An antibody Fv against the toxin RelE

The starting design is an antibody Fv, a pair of heavy and light variable domains, with no reliably predicted way of sitting on its target, the addiction module toxin RelE from Prevotella. All structures here, and the effect of every change, come from computer prediction and not from measurement.

Target sequence: MKWNVEFTKEFLRMAKPLWKRYRSLMDDLDEFRKSLTDDPFQGVVLQPGIRKIRMAIKSKGGGKSKGARIITLTFAVDEEKAKVVLLLIYDHNQADTVDRKMVKIVAQRLGYDVDDLQDEGKTK

Starting design: VH: EVQLVESGGGLVQPGGSLRLSCAASGFTFSIFVMSWVRQAPGKGLEWVSLIWPPGDTSYADSVKGRFIISRDNSKNTLYLQMNSLRAEDTAVYYCARLIKVLIMAVWGQGTTVTVSS VL: DIQLTQSPSFLSASVGDRVTITCRASQGINNQLAWYQQKPGKAPKLLIYGASTLHSGVPSRFSGSGSGTEFKLTISSLQPEDFATYYCQQLNLFSPITFGQGTRLEIK

The two are predicted to dock like this:
């Protein structure tokens, strides 16, 4: 089963400053996206259905521990469609300021908008 | 055809245990969040527990520490192990398949659990 | 936890009437609300999700509205088969799932 990987507008907005700093980021994200199509249940569980996954930023160095953190939500749309939605991306050094309260608040707001994401299947 | 069929209900004494099963067919079970919801006689719906495809779980406070939800994706089966049963656990127990995160789109017909001396 | 309070708890109406059932949330939930219909002796059925989106196969006389803390289920022209109990459910990922206490609709 291959999972459909989607990026939210908020994820892309957060990725832009990282892309400007780290030239490899778009290639890193593409490899990461491909890995999720085979296995969306990576990293650690923050809340049932929501995971934090480490991604190395090749041009930054330091491997996964010094790379980015990506927050994901997985769900089924119907009997044939399943999605992994990339909610947030941030640099590892922002983890203490983002990880607990901010991730919960943003994920709750994006979780409320998940019906809009589910309905986007109608528009391609 | 999508179907959910619950089984394992019955009469049990307080403090006893019972295991419910929900057999799923007609869809790819392994990608769906599954849930148990119960309804006491003459009462409203009460959510009990849910389980995500890889096994992440959550529980209502009223059942935490006593009930264990589990799934076997290879057998298309959802389970609810109920321990330390109380009279207030008496209800019809429904299995539900969730879509679009937490929307309960498909329900089984339910299985009745009666806890009494 | 997010509490849902439905009003009225009981409603009697005639075939052809316009019926409105209200669900109030104890805190803001944006549009994350679903409505279910349950007939006696049967399992619930999904009617509406996302506050206003009709589930496939649900008659167009059913509609939902609202956001934030107040939501309404409306039946524009009541039919005999609409005799049922109606429940709202909140869809918050970080709160326990909760249902309203139900609204029993009887046809005069």
């Amino acid at each position: 089963m291959k999972w459909n990987v989607e990026f939210t507008k908020e994820f892309l907005r957060m990725a832009k400053p990282l892309w400007k700093r780290y030239r490899s980021l778009m290639d890193d994200l593409d490899e990461f996206r491909k890995s999720l199509t085979d296995d969306p249940f990576q990293g650690v569980v923050l809340q049932p259905g929501i995971r934090k996954i480490r991604m190395a930023i090749k041009s930054k160095g330091g491997g996964k521990s010094k790379g980015a953190r990506i927050i994901t939500l997985t769900f089924a749309v119907d009997e044939e469609k399943a999605k992994v939605v990339l909610l947030l991306i941030y640099d590892h050094n922002q983890a203490d300021t983002v990880d607990r309260k901010m991730v919960k608040i943003v994920a709750q707001r994006l979780g409320y908008d998940v019906d809009d994401l589910q309905d986007e299947g109608k528009t391609k | 055809e999508v179907q959910l069929v619950e089984s394992g209900g019955g009469l049990v004494q307080p403090g006893g245990s019972l295991r419910l099963s929900c057999a799923a067919s007609g869809f790819t079970f392994s990608i769906f969040v599954m849930s148990w919801v119960r309804q006491a006689p003459g009462k409203g719906l009460e959510w009990v527990s849910l389980i995500w495809p890889p096994g992440d779980t959550s529980y209502a406070d009223s059942v935490k520490g006593r009930f264990i939800i589990s799934r076997d994706n290879s057998k298309n089966t959802l389970y609810l192990q109920m321990n330390s049963l109380r009279a207030e656990d008496t209800a019809v127990y429904y299995c539900a398949r969730l879509i679009k995160v937490l929307i309960m789109a498909v329900w089984g017909q339910g299985t009745t659990v009666t806890v009494s001396s | 936890d997010i509490q849902l309070t439905q009003s009225p708890s009981f409603l009697s109406a005639s075939v052809g009437d316009r019926v409105t059932i209200t669900c109030r949330a104890s805190q803001g939930i944006n549009n994350q609300l679903a409505w279910y219909q349950q007939k006696p002796g049967k399992a619930p059925k999904l009617l509406i999700y996302g506050a206003s989106t009709l589930h496939s196969g649900v008659p167009s006389r059913f509609s939902g509205s609202g956001s934030g803390t107040e939501f309404k289920l409306t039946i524009s022209s009541l039919q005999p088969e609409d005799f049922a109990t109606y429940y709202c459910q909140q869809l918050n990922l970080f709160s326990p799932i909760t249902f309203g206490q139900g609204t029993r609709l009887e046809i005069k």

Numbering runs sequentially along each chain, without an antibody numbering scheme. Binder residues are marked heavy or light.

Do heavy D56F and light N31V strengthen binding to the target? No, predicted binding gets weaker. These changes replace polar side chains in CDR-H2 and CDR-L1 with hydrophobic ones. Neither design has a dependable placement, so contacts cannot explain the loss, and the start remains the running best.

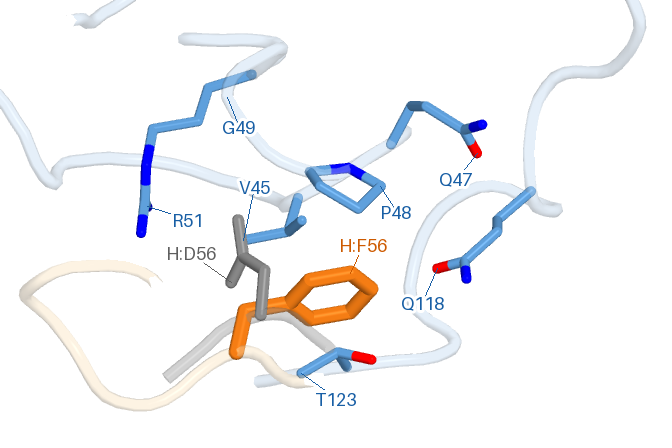
Heavy D56F near target Val45, Pro48 and Arg51, with the old side chain gray, the new one orange and target residues blue. The close-ups each come from a single predicted structure, whose polar contacts are dashed; some don't hold up in repeat predictions, and the text doesn't count them.

Do heavy I31F and D56L strengthen or weaken the complex? They are predicted to weaken it, and both are dropped. CDR-H1 gains an aromatic ring while CDR-H2 loses a charge, and the placement stays uncertain. Both trials so far remove heavy Asp56, which hints that the acid is useful, though neither isolates it.

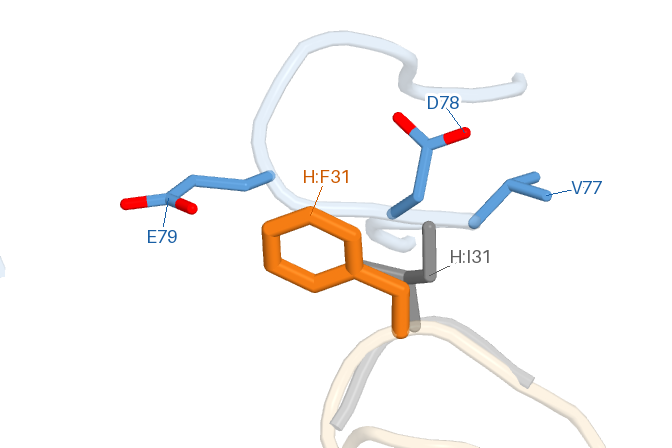
Heavy I31F near target Val77, Asp78 and Glu79, with the old binder laid onto the new pose.

Do heavy V101I and light N92R reduce affinity for the target? Yes, predicted affinity seems to decrease. A slightly larger hydrophobic side chain in CDR-H3 and a positive charge in CDR-L3 leave the binder unsettled, with no trustworthy contacts to interpret. The start is kept.

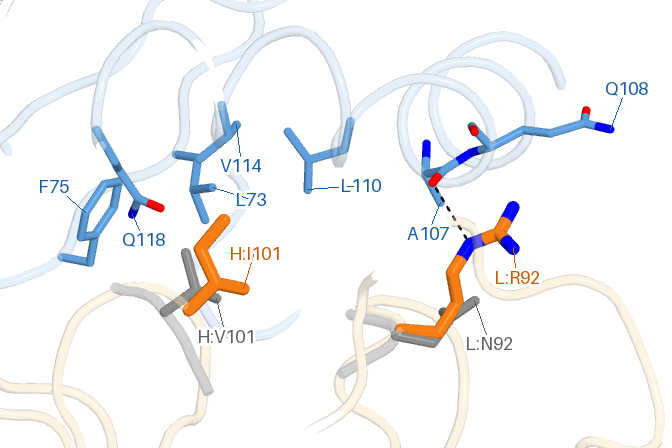
Heavy V101I and light N92R with target Leu73, Phe75, Ala107 and Gln108.

Do heavy V101I and light L91G strengthen binding? Yes, they strengthen predicted binding, and this becomes the running best. The binder now takes a definite position, with heavy Ile101 against Phe75 on a target strand, a natural pairing of nonpolar side chains. Light Gly91 makes no consistent contact with the target, but losing the leucine may give CDR-L3 room or flexibility. Since V101I also appears in the previous trial, the accompanying change seems to matter, although neither can be credited alone.

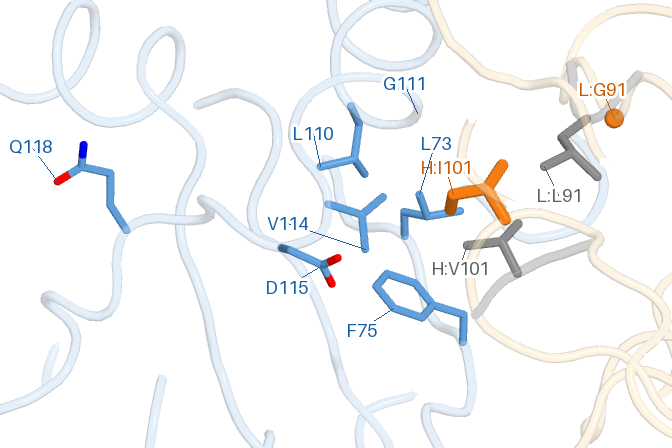
Heavy V101I and light L91G with target Leu73, Phe75, Leu110 and Val114.

Does heavy S58N strengthen or weaken the complex? It does neither in the prediction. Heavy Ser58 in CDR-H2 has no lasting contact, and the longer asparagine only grazes target Pro48. The position appears to lie at the rim, where a modest polar swap matters little. Serine stays.

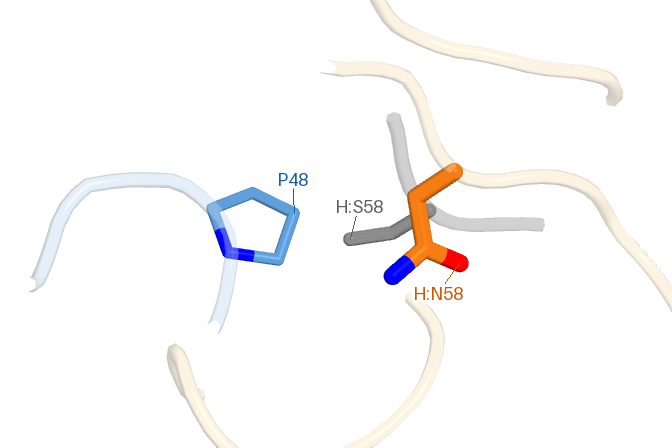
Heavy S58N beside target Pro48.

Do heavy K100R and light T53K reduce affinity? No, computed affinity seems to increase, and both are carried forward. Heavy Lys100 in CDR-H3 rests on target Val114 and forms a salt bridge with Asp115. Arginine trades these for packing against target Val77, while keeping the hydrogen bond between its backbone and that of target Ala76. In CDR-L2, light Thr53 has no regular partner, whereas lysine reaches target Asp113 to form a salt bridge. The gain could come from the strand packing, the new charge pair or both.

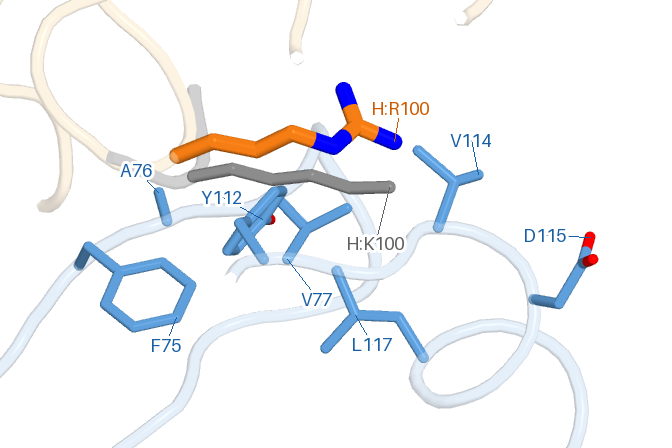
Heavy K100R with target Ala76, Val77, Val114 and Asp115.

Do heavy R100K and light F94W strengthen binding? No, predicted binding gets much weaker, and the running best stands. Heavy Lys100 keeps the backbone bond to target Ala76 but leaves Val77 for Gln118. Light Phe94 in CDR-L3 lies against target Gln47, Ile50, Val103, Lys104 and Ala107, bridging strand and helix. Tryptophan loses Val103 from that set, although light Leu93 gains target Ile50. The bigger ring may fit poorly, but the return to lysine could share the blame.

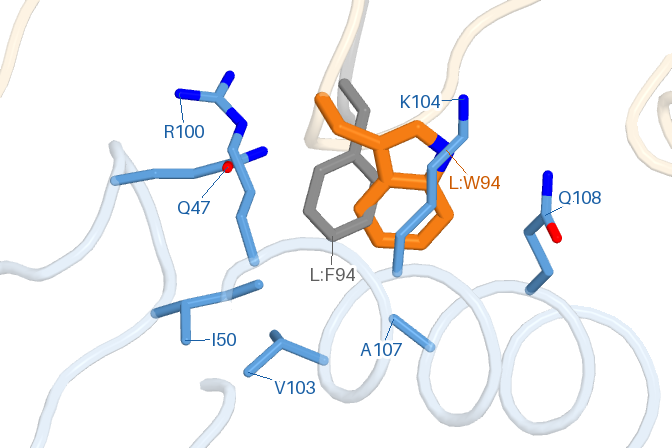
Light F94W among target Gln47, Ile50, Val103, Lys104 and Ala107.

Do heavy S58L and light F94Y strengthen or weaken the complex? They weaken the modelled complex and are discarded. Heavy Ser58 brushes target Pro48 in the running best, and leucine loses even that. Light Tyr94 gives up the phenylalanine's packing and only skims target Gln47, perhaps because its hydroxyl is costly to bury in a largely nonpolar patch. Elsewhere, light Leu93 picks up target Ile50, while heavy Arg100 comes off target Val77.

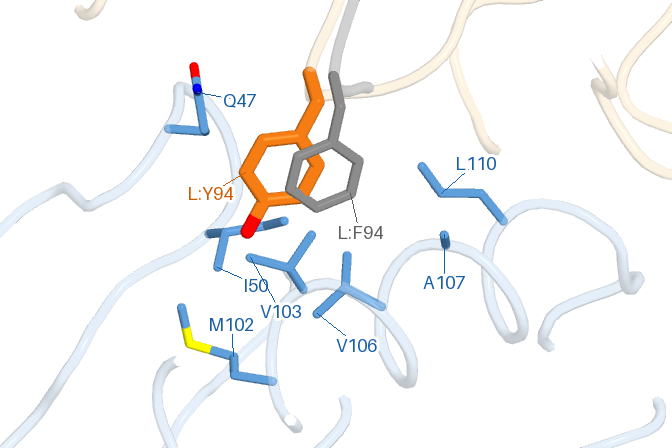
Light F94Y with target Gln47, Ile50, Val103 and Ala107.

Do heavy W52M and I101L reduce affinity? Yes, predicted affinity falls sharply, so neither is kept. Beforehand, heavy Trp52 in CDR-H2 covers the target loop at Pro48 and Gly49, and heavy Ile101 meets target Phe75. Afterwards the binder cannot be placed with confidence. Both replacements are hydrophobic, which suggests that shape matters at one or both sites.

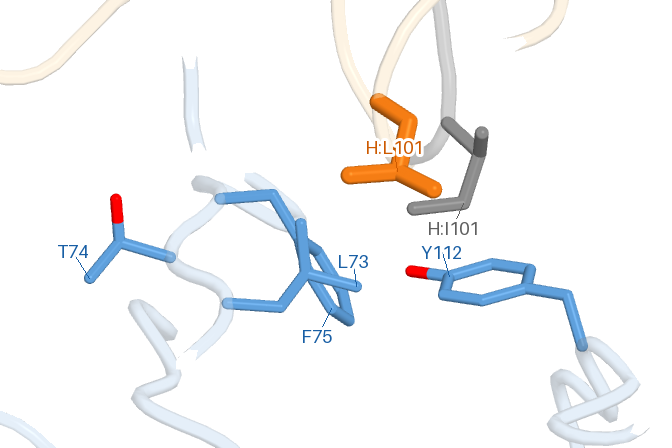
Heavy I101L near target Leu73 and Phe75, with the variant laid onto the earlier design's pose.

Does light N92R alone strengthen binding? No, binding is expected to get weaker, and asparagine stays. Light Asn92 just reaches target Gln108, whereas arginine hydrogen-bonds to the backbone of target Ala107. Heavy Asp56 and Arg100 also gain bonds to the target backbone, at Gly49 and Gln118 respectively, but light Leu93 loses its backbone hydrogen bond to target Gln47. A disturbed CDR-L3 may outweigh the gains, though the contacts do not clearly explain the result.

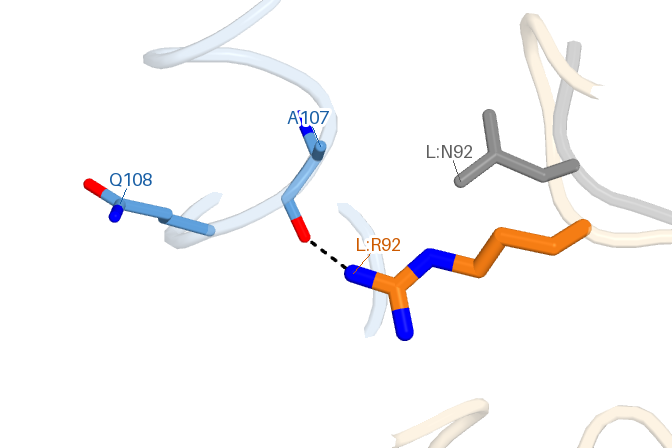
Light N92R beside target Ala107 and Gln108.

Do heavy F32Y and light L93F strengthen or weaken the complex? They are predicted to weaken it greatly, and both are dropped. Heavy Phe32 in CDR-H1 lies along target Ala76, Asp78 and Glu79, of which tyrosine retains only Ala76. Light Phe93 keeps the leucine's contact with target Leu73 and adds Ile50 and Leu110, but lacks the backbone bond to Gln47. The added hydrophobic packing apparently fails to offset what is lost.

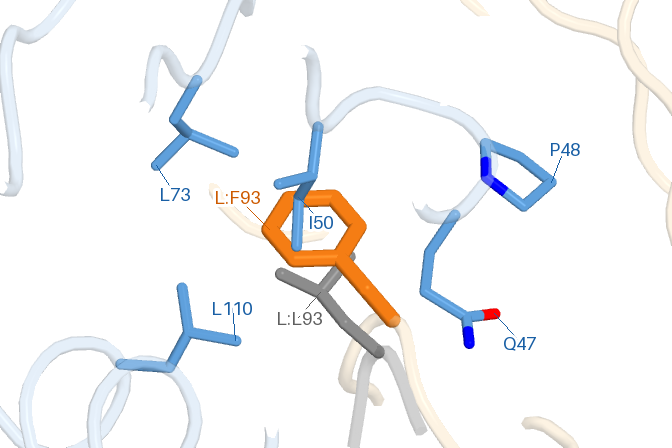
Light L93F among target Gln47, Ile50, Leu73 and Leu110.

Does heavy W52H reduce affinity? No, predicted affinity seems to increase, giving a new running best. Histidine keeps the tryptophan's contact with target Pro48 and releases Gly49. Meanwhile heavy Ile101 gains target Leu73, light Asn30 meets target Tyr112, and light Leu93 shifts from target Leu73 to Ile50. This change is tested alone, so the gain is its own. The smaller ring plausibly lets the other loops seat better.

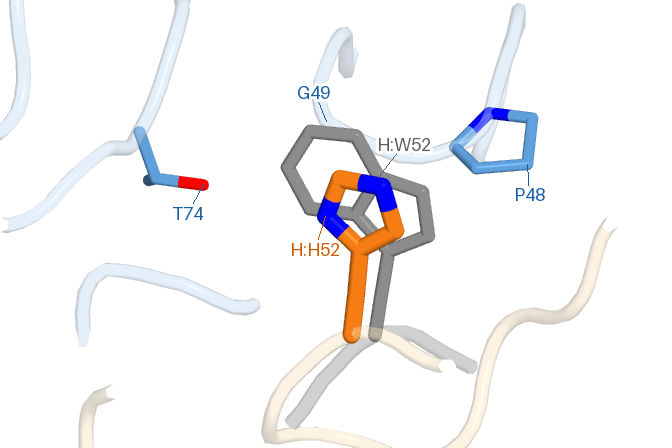
Heavy W52H with target Pro48, Gly49 and Thr74.

Do heavy D56A and light L54H strengthen binding? No, computed binding gets far weaker, and the running best is unchanged. Heavy Asp56 sits against target Val45 and Pro48 and forms a salt bridge with Arg51, while light Leu54 in CDR-L2 has no stable contact. The variant has no reliable placement at all. Losing the charge pair is the likelier cause, in line with the earlier replacements of this aspartate, but an indirect effect of the light change is possible.

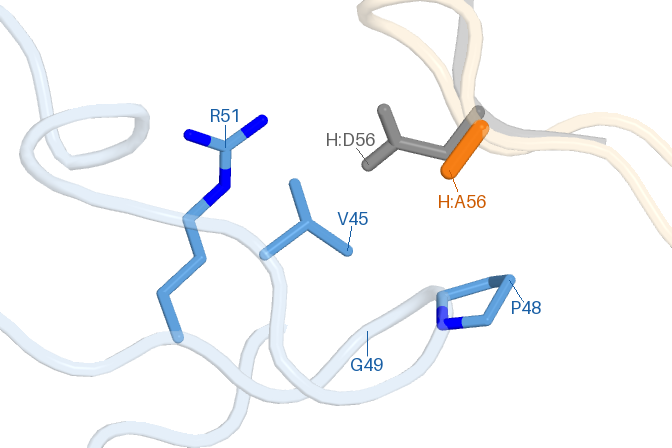
Heavy D56A near target Val45, Pro48 and Arg51, with the variant laid onto the earlier design's pose.

Do heavy H52W and I101V strengthen or weaken the complex? They weaken the modelled complex by a wide margin, and neither is adopted. Both restore starting residues. Tryptophan again covers target Pro48 and Gly49, while valine, one carbon smaller than isoleucine, holds target Phe75 but loses Leu73. This fits the idea that the compact ring and the isoleucine together help CDR-H3 reach along the strand.

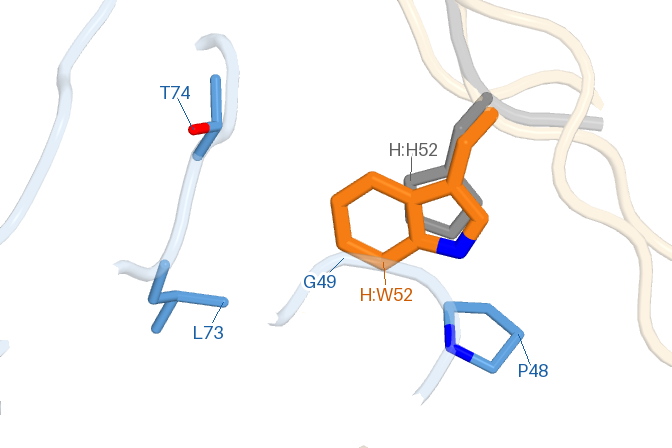
Heavy H52W with target Pro48, Gly49, Leu73 and Thr74.

The best design overall is the one reached with heavy W52H, which also carries heavy K100R and V101I and light T53K and L91G. Its predicted binding is far better than the start's, and its interface is confidently modelled.

Final design: VH: EVQLVESGGGLVQPGGSLRLSCAASGFTFSIFVMSWVRQAPGKGLEWVSLIHPPGDTSYADSVKGRFIISRDNSKNTLYLQMNSLRAEDTAVYYCARLIRILIMAVWGQGTTVTVSS VL: DIQLTQSPSFLSASVGDRVTITCRASQGINNQLAWYQQKPGKAPKLLIYGASKLHSGVPSRFSGSGSGTEFKLTISSLQPEDFATYYCQQGNLFSPITFGQGTRLEIK

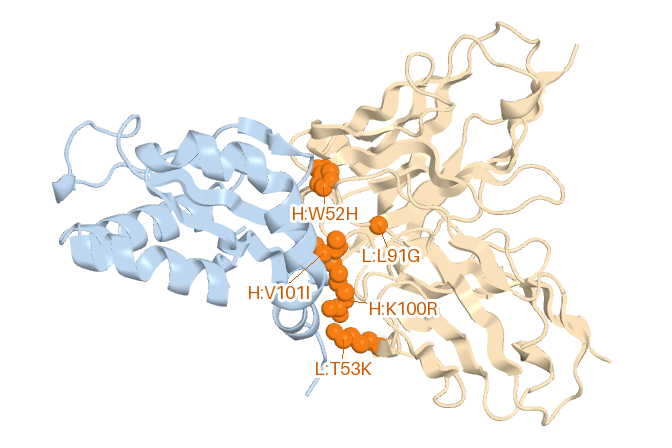
The whole final complex, with the target pale blue, the binder pale orange and side chains that differ from the start as orange spheres.

The predictions favor a binder that grips the target strand from Leu73 to Val77 with CDR-H3. Heavy Ile101 supplies a branched hydrophobic side chain for target Leu73 and Phe75, heavy Ile99 and Arg100 lean on target Val77, and the arginine's backbone pairs with target Ala76. Heavy Phe32 adds a nonpolar ring alongside. In CDR-H2, the preference is for a compact ring, heavy His52, on target Pro48 and an acid, heavy Asp56, facing target Arg51.

On the other chain, they favor light Phe94 between target Ile50 and the helix bearing Val103 and Ala107, with light Leu93 beside it and a small residue, light Gly91, in the same loop. Light Lys53 offers a positive charge to an acidic stretch of the target, pairing with Asp119 in the final model.

The predictions argue most directly against arginine at light 92 and a return to tryptophan at heavy 52. With less certainty, because these changes come in pairs, they also disfavor removing the acid at heavy 56, replacing heavy Ile101 with leucine or valine, adding a hydroxyl to heavy Phe32 or light Phe94, and enlarging light 93 or 94. On this surface, close fit and matched charge appear to count for more than added bulk.